The target is an HTH luxR-type domain-containing protein.

Target sequence: MRMHSMATQFMRLVEAAANAGDLTAAMAAVTDQLGFQYFALTHHVDIVAASGTAIRLHNYPAHWADYYDRNALGVSDPVHRASHMTSVGFPWSRMSEMIPMTREDHRVLALGRNQGIGDGFTVPAHVPGEARGSCSFANEAGRPMPYEMLPLAQLAGMFAFEGARRLWAMRAGLQTPPRPILTDRQRDCVLWVARGKSDWEISHILGIGEETVARHIKQACERYGVSKRTYLVILTLFDGTLTFSDIFRRRYHPFPE

Starting minibinder sequence: GDDDTIELLEKLIKILTKFAKSSDKSKKQARSIAKVLKSLSKEAKKDDSEIFISLVINMIMDILIILVYESIENGDKFDDTIEEILDIFIKLLD

The two are predicted to dock like this:
Amino acid sequence: MRMHSMATQFMRLVEAAANAGDLTAAMAAVTDQLGFQYFALTHHVDIVAASGTAIRLHNYPAHWADYYDRNALGVSDPVHRASHMTSVGFPWSRMSEMIPMTREDHRVLALGRNQGIGDGFTVPAHVPGEARGSCSFANEAGRPMPYEMLPLAQLAGMFAFEGARRLWAMRAGLQTPPRPILTDRQRDCVLWVARGKSDWEISHILGIGEETVARHIKQACERYGVSKRTYLVILTLFDGTLTFSDIFRRRYHPFPE
Amino acid sequence: GDDDTIELLEKLIKILTKFAKSSDKSKKQARSIAKVLKSLSKEAKKDDSEIFISLVINMIMDILIILVYESIENGDKFDDTIEEILDIFIKLLD
Repeated sequence: MRMHSMATQFMRLVEAAANAGDLTAAMAAVTDQLGFQYFALTHHVDIVAASGTAIRLHNYPAHWADYYDRNALGVSDPVHRASHMTSVGFPWSRMSEMIPMTREDHRVLALGRNQGIGDGFTVPAHVPGEARGSCSFANEAGRPMPYEMLPLAQLAGMFAFEGARRLWAMRAGLQTPPRPILTDRQRDCVLWVARGKSDWEISHILGIGEETVARHIKQACERYGVSKRTYLVILTLFDGTLTFSDIFRRRYHPFPE
Repeated sequence: GDDDTIELLEKLIKILTKFAKSSDKSKKQARSIAKVLKSLSKEAKKDDSEIFISLVINMIMDILIILVYESIENGDKFDDTIEEILDIFIKLLD
């Protein structure tokens, strides 16, 4: 099967999926076609505490998945930490080149290997305003890594996670509210709050009244459903309204040192 | 400096450990992150400070989000804790 035809067919199956069962069937099929035994679509959170609001779909051995989820291993998993450092898929054999590894990381990987999850390939999936996530494909230890199929695995992982996002958003009573939208003036004020400026300082930077600054920030808090400026800063960073580069010291200081 | 970063991490680990004792919903996630930070601070010797800081920043952001949502659900119970962690976060970005 040509890689283009296989990718197109998988995309159609994902778009047509009406529920988690349909997506599981599509994932099992593409995982086998890619040369892997297992897949996992997951947000990198405590799945048990999330009570169904986080993406979690896999065909991993049940004993391992139950242990993994009960111990919140998805929070600390070295594969997940490595996936936070790159925008492209990576084989797990490269993790030690991407992040520092701990003794506990090696222990957890060894436990997984003993349960049939030996080697794999992980595709990062990060959407502003959501928990970080990924799509992983895995094999027992000793099975050859299907290196020729990894470009297709990259594409499959991207479309699979987007399909999961759609299906999770459709579930009754579990929808996340849309990202709040700030006016340009509100965003400007929140940016300077994040940079550590007082309302007085912001008023002088923006050329508006101090009470006007306070009002913009209050309105931004109302739109985000928070009562504290610190919560507002955190949530605006989380959903991408502000970025780390907006706040970096070099850009934060109007007078270079 | 590496000394300033280690001091900030030790403070963060103490704050997370205390939060985990008080948390209803986020206990395991906070403990897991604190444990990783503690292990990484012991392993962070070479001049991999850029990668190390990036990992810490990611983990702090994860913790700040769970803290904010749990705090909102509990009458802003953890607002002082969130402010302390955000201060550490900004200092590490500096």

All structures and binding outcomes described here are computed, and none has been measured.

The first design carries F78E and is predicted to be a far weaker binder than the starting sequence, which remains the parent sequence. Phe78, on the binder's helix 4, only grazes the target's Tyr231, and Glu78 finds no lasting partner. So marginal a contact hardly explains the loss. The phenylalanine may instead support the binder's own fold in a way a charged side chain cannot.

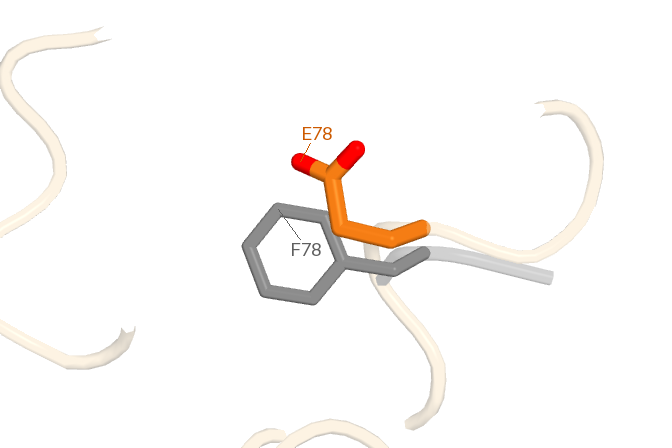
F78E, with the old side chain gray and the new one orange; target residues, blue in close-ups, are too distant to appear here. The close-ups each come from a single predicted structure, whose polar contacts are dashed; the description keeps to bonds found in a majority of the models.

If I82L were made, binding would probably be compromised. Both side chains rest against the target's Tyr231 from helix 4, but with leucine several helix 3 contacts rearrange, and the binder's Asp62 loses its salt bridge to the target's Arg132. Moving the side chain's branch point may alter how the helices sit, so Ile82 stays.

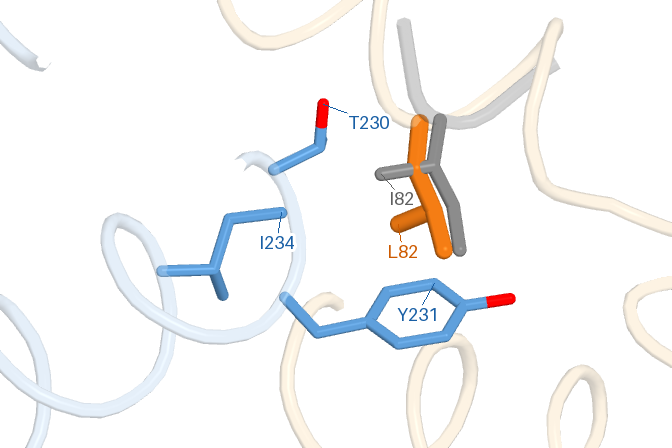
I82L beside the target's Thr230, Tyr231 and Ile234.

Swapping in D94S is expected to leave the binder about as good as before. This is its last residue, and neither aspartate nor serine engages the target consistently. The side chain's charge seems to matter little, and the mutation is not kept.

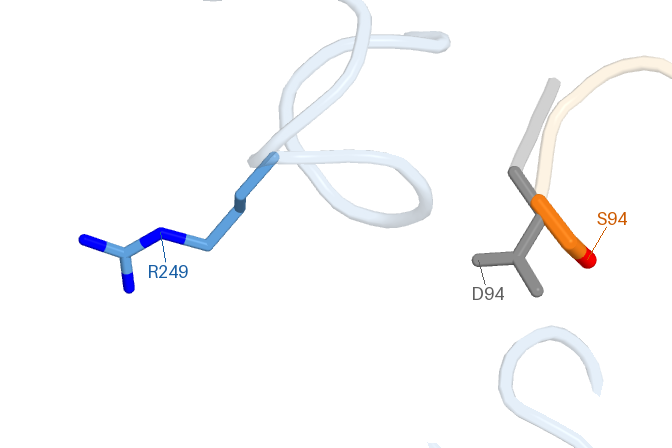
D94S with the target's Arg249.

As a variant of the parent sequence, D62W is a far weaker binder in the prediction. Asp62, on helix 3, pairs with the target's Arg132, whereas tryptophan lies against the target's Val45, Ala131 and Phe238. The new hydrophobic contact apparently cannot pay for depriving the arginine of its countercharge, and the ring's bulk may add to the cost. Asp62 is retained.

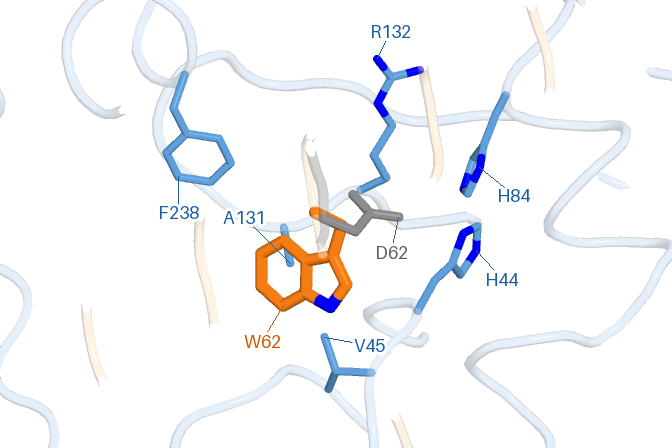
D62W among the target's Val45, Ala131, Arg132 and Phe238.

Making D79M and I82Q together would probably compromise binding severely. In the parent sequence, Asp79 forms a salt bridge with the target's Lys228, and both of these helix 4 residues touch its Tyr231. The mutant cannot be placed reliably on the target, so there are no new contacts to interpret. Removing the charge or making position 82 polar could each be responsible, and both mutations are dropped.

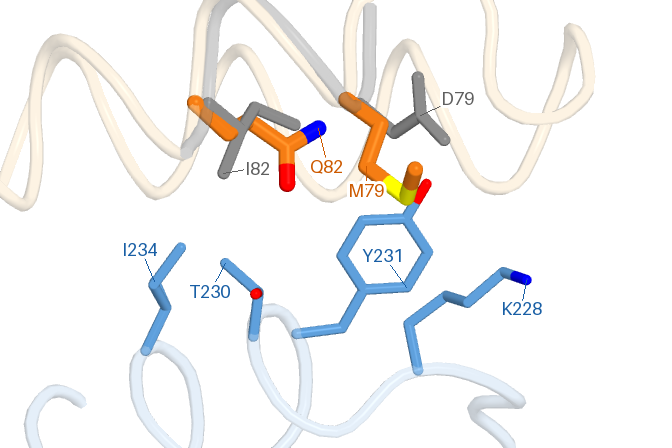
D79M and I82Q with the target's Lys228, Thr230, Tyr231 and Ile234.

Introducing V68M on helix 3 and L86I on helix 4 is predicted to leave a much weaker binder. Met68 meets the same target residues as valine did, Tyr231, Ile234 and Leu235, while Ile86 settles against the target's Thr230 and Ile234, which leucine only brushed. Nearby, the binder's Tyr69 leaves the target's Leu235, and its Asp76 trades a hydrogen bond to the target's Ser227 for one to Tyr231. The longer methionine may crowd a snug site, but the two effects cannot be separated. Neither mutation goes forward.

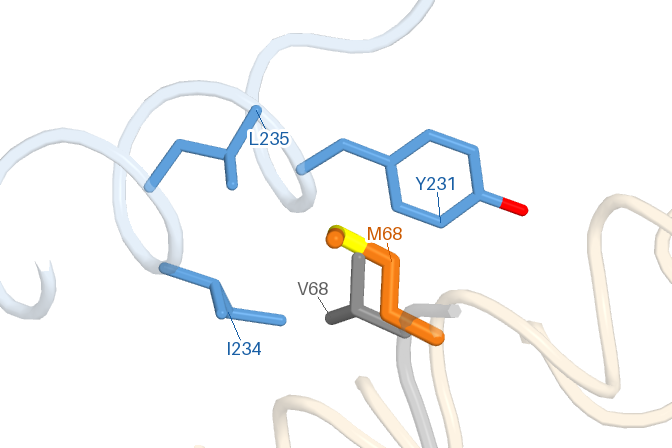
V68M against the target's Tyr231, Ile234 and Leu235.

The design with N58Q and M61L, both on helix 3, is modelled as a weaker binder than the parent sequence. Asn58 hydrogen-bonds to the target's Arg132, while the longer glutamine merely skims that residue, His84 and Met85. Leu61 keeps methionine's contact with the target's Leu237 and reaches Phe244, but gives up Ile234 and Phe238. Either the missing hydrogen bond or the altered packing could account for the result, and the pair is set aside.

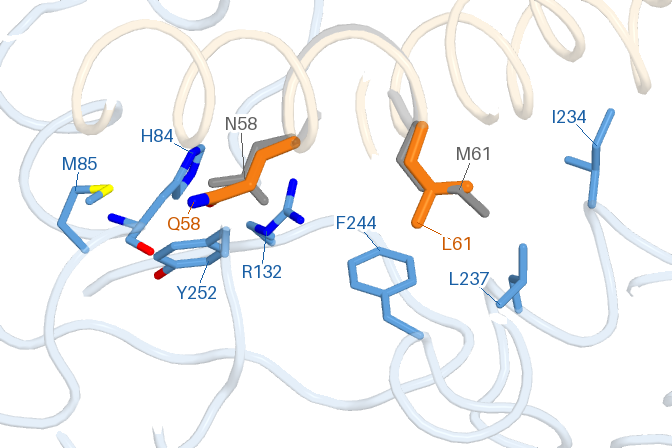
N58Q and M61L with target residues including His84, Met85, Arg132, Leu237 and Phe244.

With I82S, binding would probably suffer badly. Isoleucine leans on the target's Tyr231, but the small, polar serine scarcely reaches that ring or the neighbouring Thr230. Taken with the milder predicted loss for leucine, this suggests that position 82 needs hydrophobic bulk first and a particular shape second. The parent sequence is unchanged.

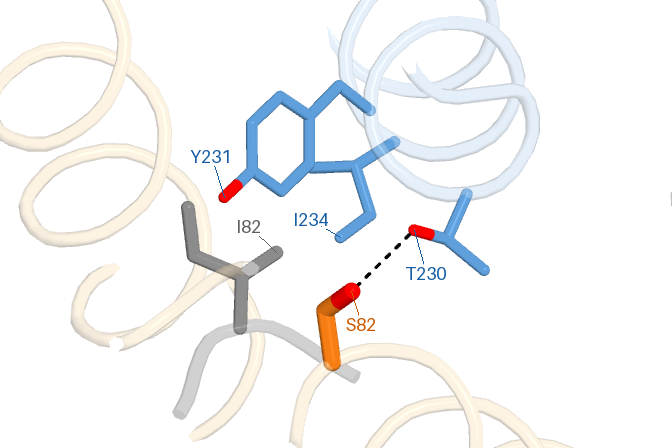
I82S beside the target's Thr230, Tyr231 and Ile234.

Swapping in K25N and Y69N is expected to give a roughly equally good binder. Lys25, in a binder loop, has only a glancing contact with the target's Ala49, and Tyr69 on helix 3 lies against the target's Leu235. Neither asparagine holds on to the target, although the binder's Asn58 gains a hydrogen bond to the backbone of the target's His84. The lost contacts look either dispensable or compensated, and the mutations are not adopted.

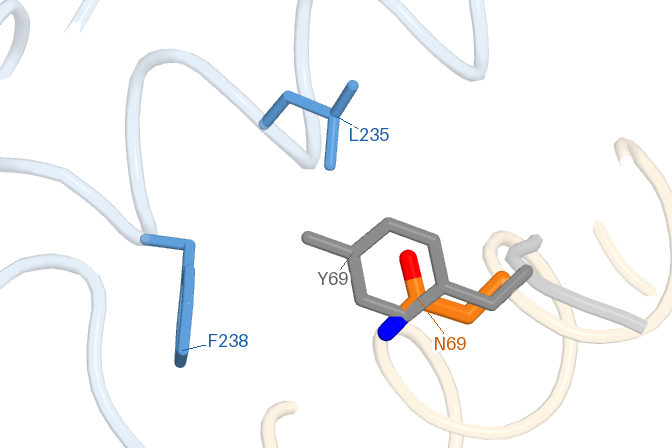
Y69N with the target's Leu235 and Phe238.

As a variant of the parent sequence, L86Y is predicted to be a stronger binder. Where leucine hardly reached the target's Thr230 and Ile234, tyrosine packs against both and against Val233. One turn away on helix 4, the binder's Glu83 also gains a hydrogen bond to Thr230. The aromatic ring seems to fill space that leucine left open along this target helix, and L86Y becomes part of the parent sequence.

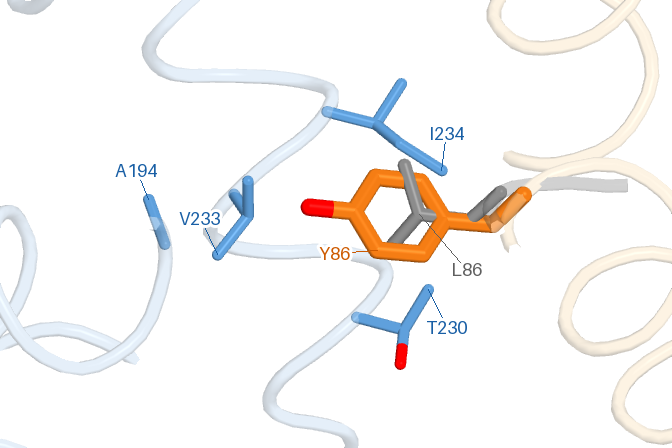
L86Y among the target's Ala194, Thr230, Val233 and Ile234.

If Y86W and L93Y were then made on helix 4, binding would probably be little changed. Trp86 keeps the tyrosine's partners and extends to the target's Leu237. Tyr93 keeps leucine's contact with the target's Phe248, adds Phe244 and Arg250, and makes a backbone hydrogen bond with that arginine. Meanwhile the binder's Met61 loses its hold on the target's Ile234, Leu237 and Phe238, so gains and losses may cancel. The parent sequence keeps Tyr86 and Leu93.

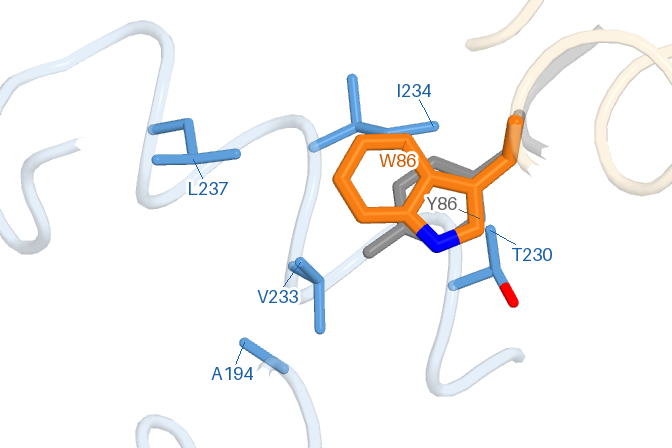
Y86W with the target's Thr230, Val233, Ile234 and Leu237.

Putting L64W and I72H into helix 3 is expected to leave a far weaker binder. Trp64, for all its size, contacts the target's Ile234 just as leucine did. His72 gives up isoleucine's packing against the target's Tyr231 and only brushes Gly225. The binder also shifts, bringing helix 1 onto the target's Pro100 and Thr102 while helix 2 loses contacts with Asp46, Arg70 and Val75. Crowding at 64 and polarity at 72 are both plausible causes, and neither mutation is kept.

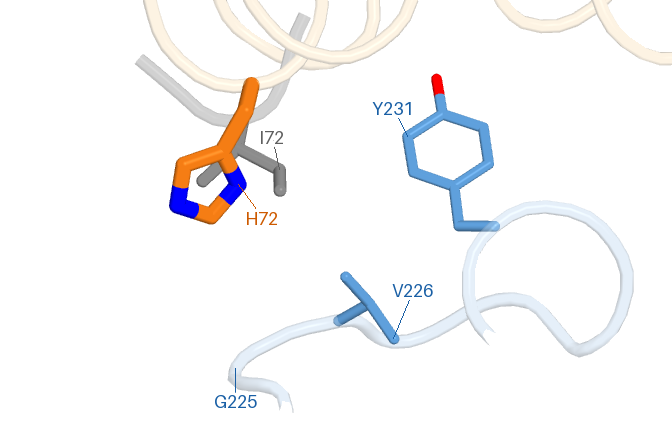
I72H near the target's Gly225, Val226 and Tyr231.

The M59K design is computed to be about as effective a binder as the parent sequence. Met59 on helix 3 lightly touches the target's Arg81, and lysine makes similarly faint contact with Arg81 and Val75. Here too helix 1 gains contacts with the target's Thr102 as helix 2 loses some of its own, which suggests that this exchange alone need not be costly. Met59 stays.

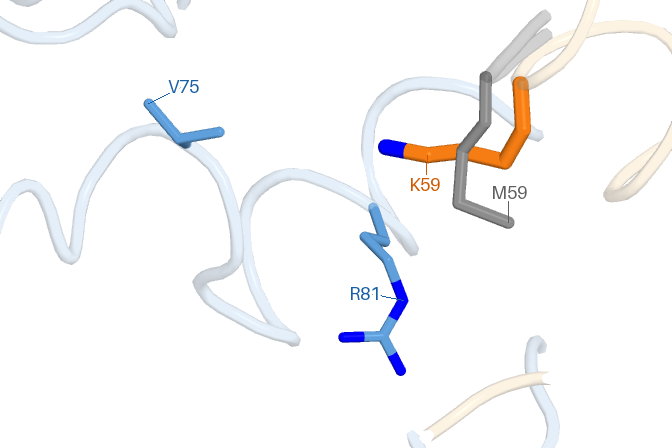
M59K with the target's Val75 and Arg81.

If S54Q and M61F were made on helix 3, binding would probably improve. Gln54 lies against the target's Met85, as serine did. Phe61 retains methionine's contacts with the target's Leu237 and Phe238 and exchanges Ile234 for Phe244. The binder shifts as well, with helix 1 reaching the target's Pro100 and Thr102 and helix 2 releasing Asp46, Arg70 and Val75. A rigid ring plausibly suits this aromatic patch, since it touches both Phe238 and Phe244 where Leu61 lost the former, but neither mutation is tested alone. Both are carried forward.

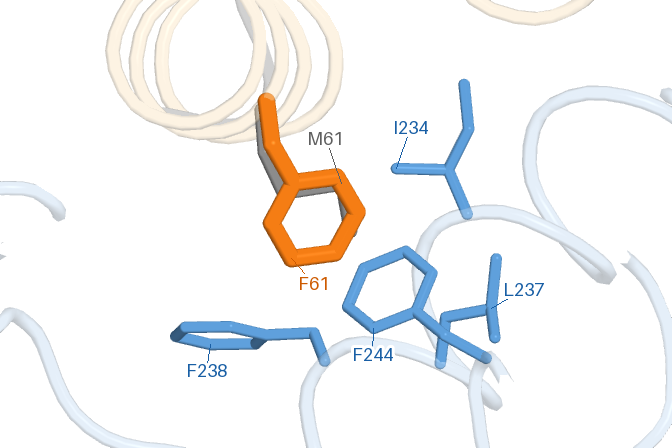
M61F among the target's Ile234, Leu237, Phe238 and Phe244.

The best design overall combines S54Q, M61F and L86Y. It is predicted to bind far better than the starting sequence, and its interface is modelled with confidence.

Final sequence: GDDDTIELLEKLIKILTKFAKSSDKSKKQARSIAKVLKSLSKEAKKDDSEIFIQLVINMIFDILIILVYESIENGDKFDDTIEEIYDIFIKLLD

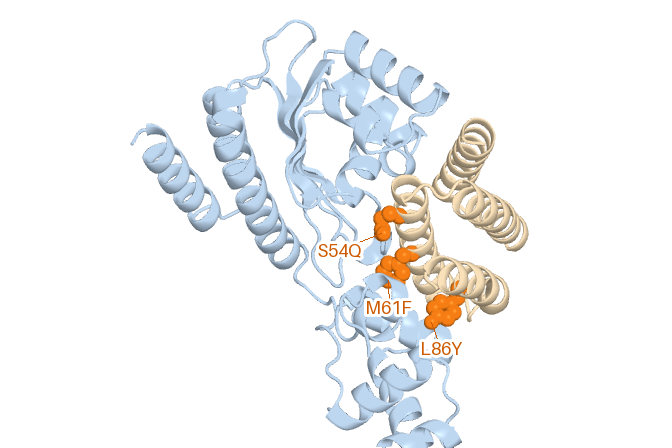
The final complex, with the target pale blue, the binder pale orange and the side chains of S54Q, M61F and L86Y as orange spheres.

The predictions favor a binder whose helices 3 and 4 cover the target's largely hydrophobic surface from Thr230 to Phe248. Binder position 86 suits an aromatic side chain against the target's Thr230, Val233 and Ile234, and phenylalanine at 61 does well alongside glutamine at 54. Around the target's Tyr231 and Ile234, the favored designs keep the binder's Phe78 and the aliphatic Leu64, Val68, Ile72 and Ile82, with the clearest evidence at 78 and 82. They also keep the polar partners: Asp62 for the target's Arg132 and, less certainly, Asp79 for its Lys228 and Asn58 for a hydrogen bond to its Arg132 or His84.

Binder positions 25, 59, 69 and 94 appear to tolerate the substitutions tried. The predictions argue against a negative charge at 78, a polar or differently branched residue at 82, and trading the salt bridge at 62 for hydrophobic bulk. Larger side chains seem most useful where the existing one falls short of the target surface.